# Mutating a minibinder against dTTP/UTP pyrophosphatase

The target is a dTTP/UTP pyrophosphatase from Pseudomonadota.

Target sequence: MEVILASQSPRRLTLLQSAGMAIEVQPQHIDESILPGESVSETVTRLCRDKARSCKGAAHIPIIAADTLVAIHGRAFGQPADLDHARAMLEELSGNTHEVITGVAVRLGENMLCEQVTTRVRFRQLDTDEISTYLLHNEILDKAGGYAVQGGAASFIEAIDGPLDNVIGLPVQTTIRLIQQIKAMEPDQ

Starting binder: QNETYEEHFKEFLEKLEKIVEDAKDKKDSDEAFAELIKVYYKFNRKYPEYSKETYRAFLKFLARL

All structures and binding effects here come from computation rather than measurement.

## 1. Binder positions 41 and 55

What happens with methionine in place of Tyr41 and tryptophan in place of Tyr55? Tyr41 touches the target's Leu15, Ser18, Ala19 and Val172 and hydrogen-bonds to Asp165. Tyr55 lies against target Ile160 and Leu164, bonding to the Ile160 backbone.

Result: Predicted affinity decreases, so the starting binder remains the working design. Met41 reaches only target Val172, while Trp55 adds Ala159 but loses its hydrogen bond. Giving up Tyr41's broad ring and hydroxyl is a plausible cost.

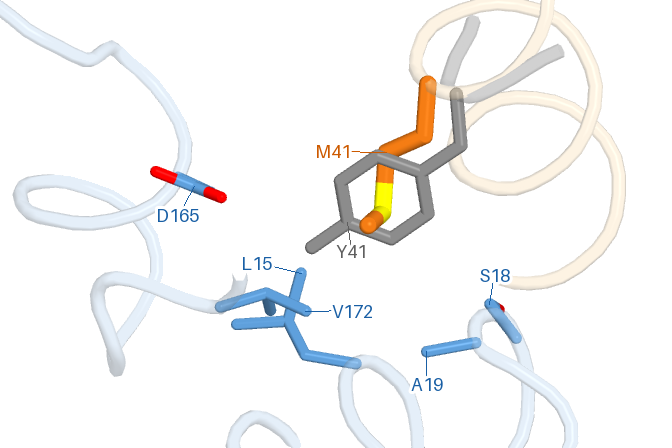
Methionine in place of Tyr41 near target Leu15, Asp165 and Val172, with the old side chain gray, the new one orange and target residues blue. Throughout, dashed lines are the polar contacts of just the one model drawn; some don't hold up in repeat predictions, and the text doesn't count them.

## 2. Binder positions 34 and 63

How does the binder fare with asparagine in place of Ala34 and proline in place of Ala63? Ala34 makes a backbone hydrogen bond to the target's Ser18, and Ala63 touches its Ala154 and Ser155.

Result: The mutant comes out far behind in the prediction, with no reliable binding pose. Asparagine may crowd a close approach between helices, but either mutation could be responsible.

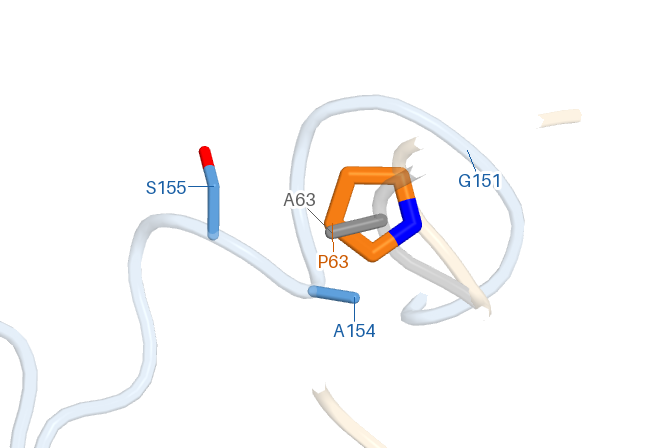
Proline in place of Ala63, overlaid on the working design's pose near target Ala154 and Ser155.

## 3. Binder positions 34 and 59

What about asparagine in place of Ala34 with phenylalanine in place of Leu59? Ala34 bonds to target Ser18, while Leu59 rests on target Ala154 and Ile157.

Result: Predicted affinity decreases sharply, and the binder's placement is again uncertain. The recurring asparagine is a suspect, though the bulky ring could also fit poorly.

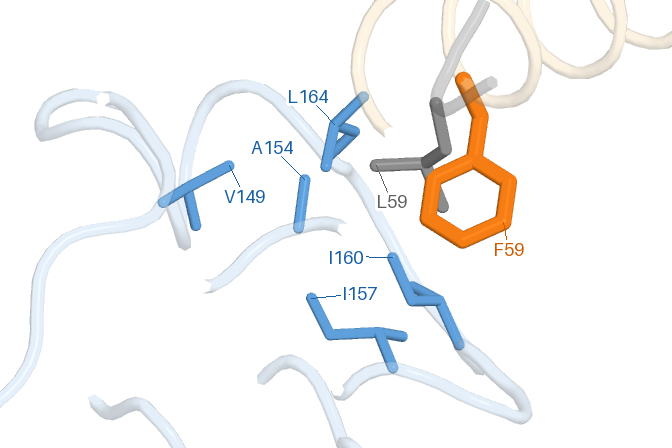
Phenylalanine in place of Leu59, beside target Ala154, Ile157 and Ile160.

## 4. Binder positions 33 and 62

What follows from arginine in place of Phe33 and threonine in place of Leu62? Phe33 meets the target's Thr14, Gln150 and Ile168, and Leu62 its Val149 and Ala154.

Result: This pair falls far behind in the prediction and yields no dependable pose. Both mutations bring polar groups to largely nonpolar contacts, probably making them costly to bury.

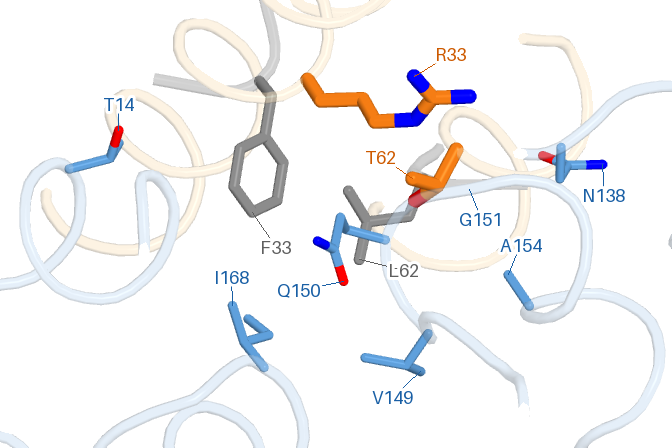
Arginine in place of Phe33 and threonine in place of Leu62, with target Val149, Gln150, Ala154 and Ile168.

## 5. Binder positions 59 and 63

What do phenylalanine in place of Leu59 and valine in place of Ala63 do? Both original residues touch target Ala154, with Leu59 also reaching Ile157 and Ala63 reaching Ser155.

Result: There is a large decrease in predicted affinity. Phe59 keeps both partners, but Val63 loses target Ser155, and the binder's Lys38 and Tyr40 lose contact too. The added bulk may shift the binder.

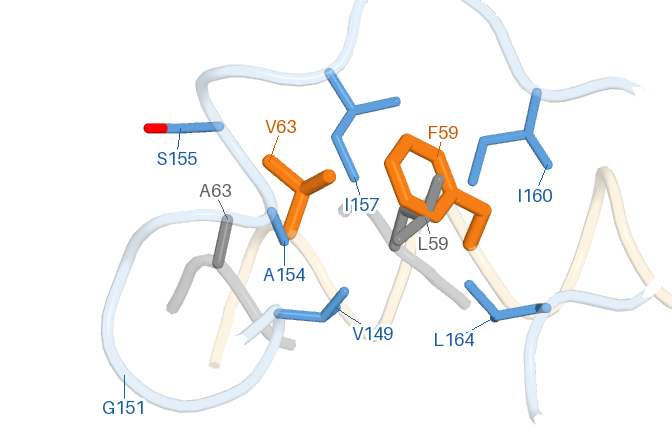
Phenylalanine in place of Leu59 and valine in place of Ala63, near target Ala154, Ser155 and Ile157.

## 6. Binder positions 37 and 62

What changes with leucine in place of Ile37 and isoleucine in place of Leu62? Ile37 sits against the target's Leu15 and Ser18, and Leu62 against its Val149 and Ala154.

Result: Predicted affinity increases, and this mutant becomes the working design. Both positions keep their partners. Elsewhere, binder Asp30 hydrogen-bonds to target Gln150, binder Lys52 forms a salt bridge with target Asp161, and binder Tyr55 bonds to the target's Gly162 backbone. Moving a branch in each side chain may seat the helices better while preserving hydrophobic contact.

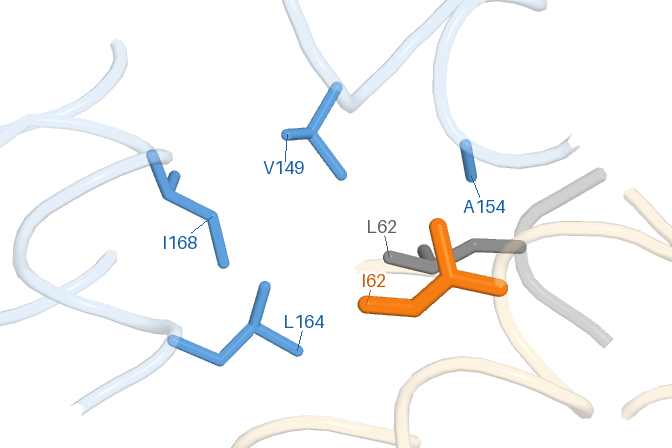
Isoleucine in place of Leu62, among target Val149, Ala154, Leu164 and Ile168.

## 7. Binder positions 37 and 41

What is the effect of arginine in place of Leu37 and phenylalanine in place of Tyr41? Both original residues touch target Leu15 and Ser18, and Tyr41 also hydrogen-bonds to target Asp165.

Result: Predicted affinity decreases steeply, and no convincing pose emerges. Arginine brings charge beside the target's Leu15, and phenylalanine lacks the hydroxyl for Asp165. Either could explain the loss.

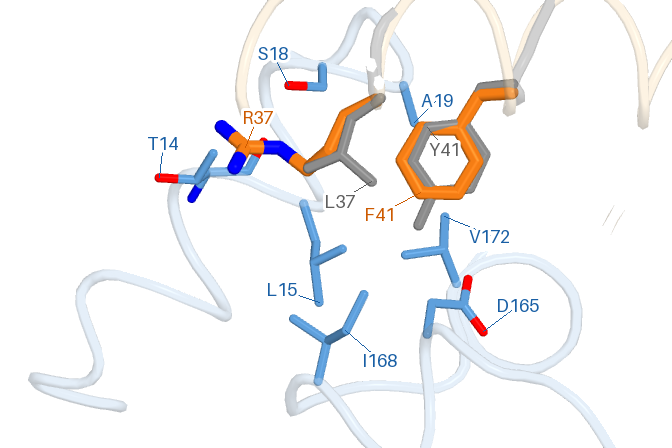
Arginine in place of Leu37 and phenylalanine in place of Tyr41, overlaid on the working design's pose near target Leu15, Ser18 and Asp165.

## 8. Binder positions 38 and 63

Where do glutamine in place of Lys38 and leucine in place of Ala63 leave the binder? Lys38 leans on target Ser18, and Ala63 now touches only target Ala154.

Result: The mutant comes out far behind in the prediction, without a trustworthy pose. Leucine may be too large at position 63, although losing the lysine could matter as well.

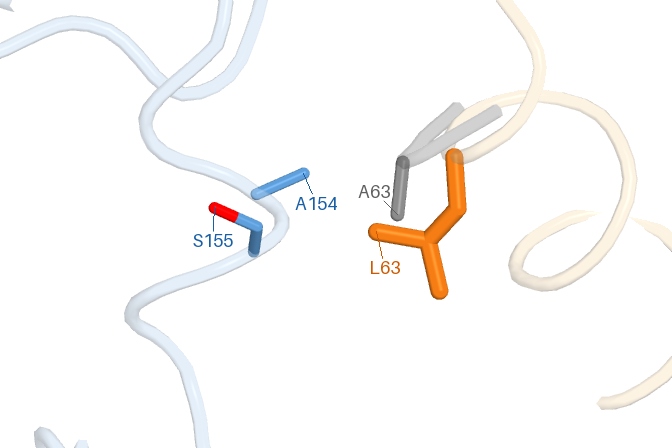
Leucine in place of Ala63, beside target Ala154 and Ser155.

## 9. Binder positions 55 and 62

How do methionine in place of Tyr55 and valine in place of Ile62 compare? Tyr55 covers the target's Ile160, Gly162, Pro163 and Leu164, bonding to the Gly162 backbone. Ile62 touches target Val149 and Ala154.

Result: Predicted affinity decreases. Met55 retains only target Ile160 and Leu164, while Val62 keeps both partners. Binder Lys52 loses its salt bridge and Arg56 its hydrogen bond, suggesting a rearrangement along this loop, though the cause is not isolated.

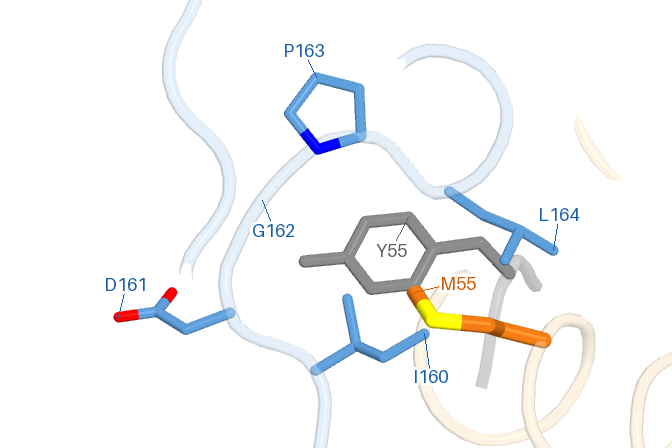
Methionine in place of Tyr55, along target residues Ile160 to Leu164.

## 10. Binder positions 55 and 56

What comes of asparagine in place of Tyr55 and glutamate in place of Arg56? Tyr55 lies along the target from Ile160 to Leu164, and Arg56 hydrogen-bonds to the target's Ile160 backbone.

Result: The mutant comes out ahead in the prediction and becomes the working design. Asn55 touches only target Leu164, Glu56 has no lasting partner, and binder Lys52 loses its salt bridge. Although binder Ala63 regains target Ser155, the contacts do not explain the gain.

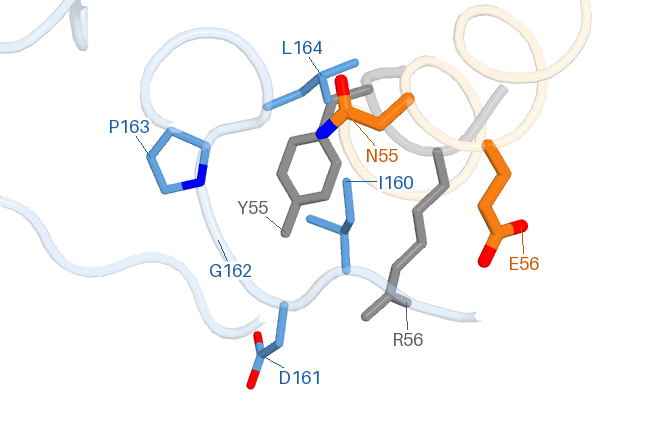
Asparagine in place of Tyr55 and glutamate in place of Arg56, near target Ile160, Gly162 and Leu164.

## 11. Binder positions 59 and 62

What happens with isoleucine in place of Leu59 and valine in place of Ile62? Leu59 now contacts target Ile157, Ile160 and Leu164, and Ile62 contacts target Val149 and Ala154.

Result: Predicted affinity is about level, so the working design stays. Ile59 touches target Ala154 and Ile157, and Val62 only Ala154. This patch seems to tolerate modest reshaping among branched aliphatic residues.

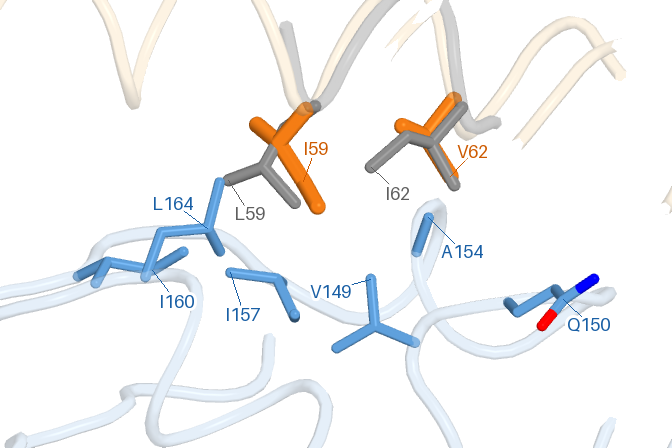
Isoleucine in place of Leu59 and valine in place of Ile62, with target Val149, Ala154 and Ile157.

## 12. Binder positions 14 and 22

What about alanine in place of Glu14 and glutamate in place of Asp22? Both sit on the binder's first helix, with no persistent target contact.

Result: The prediction is essentially a tie, and neither mutation is kept. The new residues make no lasting contact either, which probably explains the indifference.

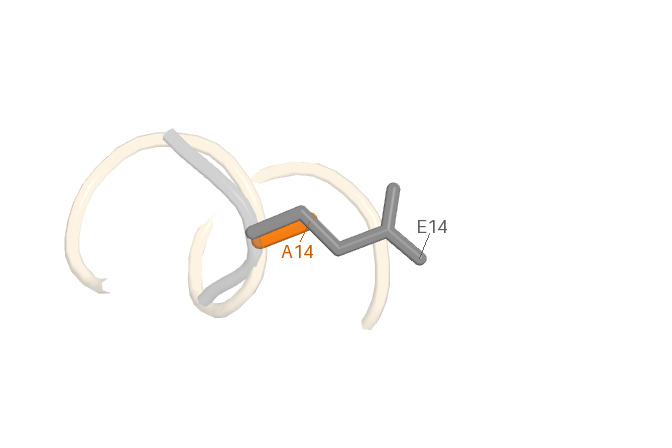
Alanine in place of Glu14, with no target residue close enough to draw.

## 13. Binder positions 38 and 58

How does the binder respond to asparagine in place of Lys38 and histidine in place of Phe58? Lys38 touches target Ser18, and Phe58 presses against target Leu164.

Result: Predicted affinity decreases greatly. Asn38 hydrogen-bonds to the target's Ser18 backbone, but His58 only grazes Leu164. The new bond may not make up for weaker hydrophobic packing.

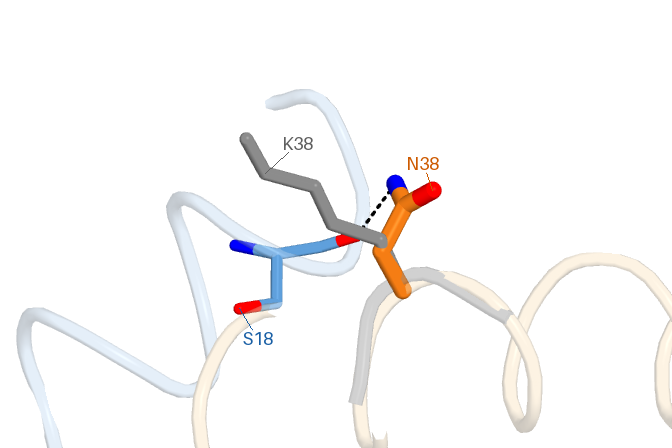
Asparagine in place of Lys38, beside target Ser18.

## 14. Binder positions 51 and 63

What follows from methionine in place of Ser51 and proline in place of Ala63? Ser51 has no regular target partner, while Ala63 meets target Ala154 and Ser155.

Result: Predicted affinity hardly changes, and the working design stands. Met51 reaches target Gly162 and Pro163, and Pro63 keeps Ala154. Proline may be tolerable so near the helix's end, which points toward Asn34 in mutant 2, though Met51 could be masking a cost here.

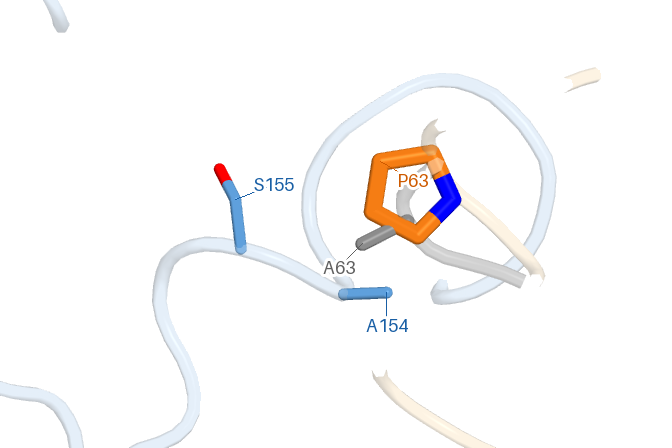
Proline in place of Ala63, beside target Ala154 and Ser155.

## 15. Binder positions 37 and 59

What do isoleucine in place of Leu37 and lysine in place of Leu59 do? Leu37 touches target Leu15 and Ser18, while Leu59 nestles against target Ile157, Ile160 and Leu164.

Result: The mutant lands far behind in the prediction. Ile37 keeps both partners, but Lys59 trades its packing for a hydrogen bond to the target's Ile157 backbone, and binder Asp30 loses target Gln150. Charge in this hydrophobic patch is the likelier cause.

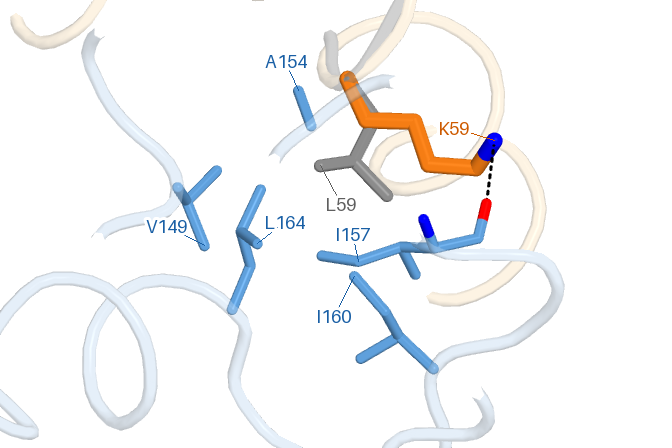
Lysine in place of Leu59, among target Ile157, Ile160 and Leu164.

## What this target wants from a binder

The best design is mutant 10, carrying Leu37, Asn55, Glu56 and Ile62. It comes out far ahead of the starting binder in the prediction, with a confidently modelled interface.

Final binder: QNETYEEHFKEFLEKLEKIVEDAKDKKDSDEAFAELLKVYYKFNRKYPEYSKETNEAFLKFIARL

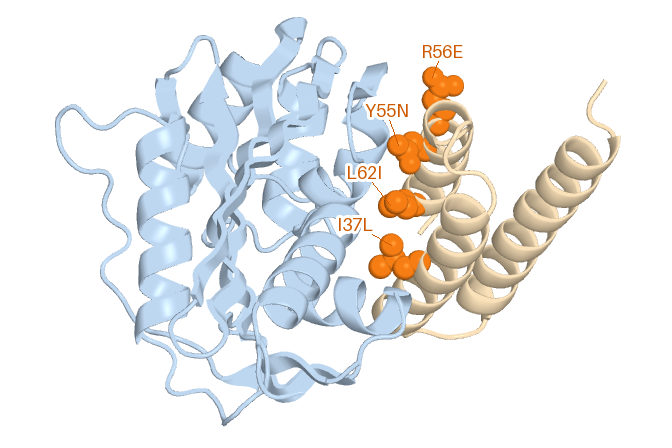
The final complex, with the target pale blue, the binder pale orange and side chains that differ from the start as orange spheres.

On the binder's second helix, the predictions favor Phe33 against target Gln150 and Ile168, Leu37 against target Leu15, and Tyr41 for both packing and its bond to target Asp165. Binder Ala34 and Lys38 flank target Ser18, and binder Asp30 bonds to target Gln150.

On the third helix, they favor Phe58 on target Leu164, branched aliphatic residues at binder positions 59 and 62 for the patch around target Val149 and Ile157, and a compact residue at binder position 63. Binder Asn55 with Glu56 is preferred despite making less contact.

The predictions argue against charged or polar residues at the hydrophobic contacts, and against added bulk at binder positions 34, 59 and 63. Because every mutant pairs two mutations, these preferences for individual positions remain inferences.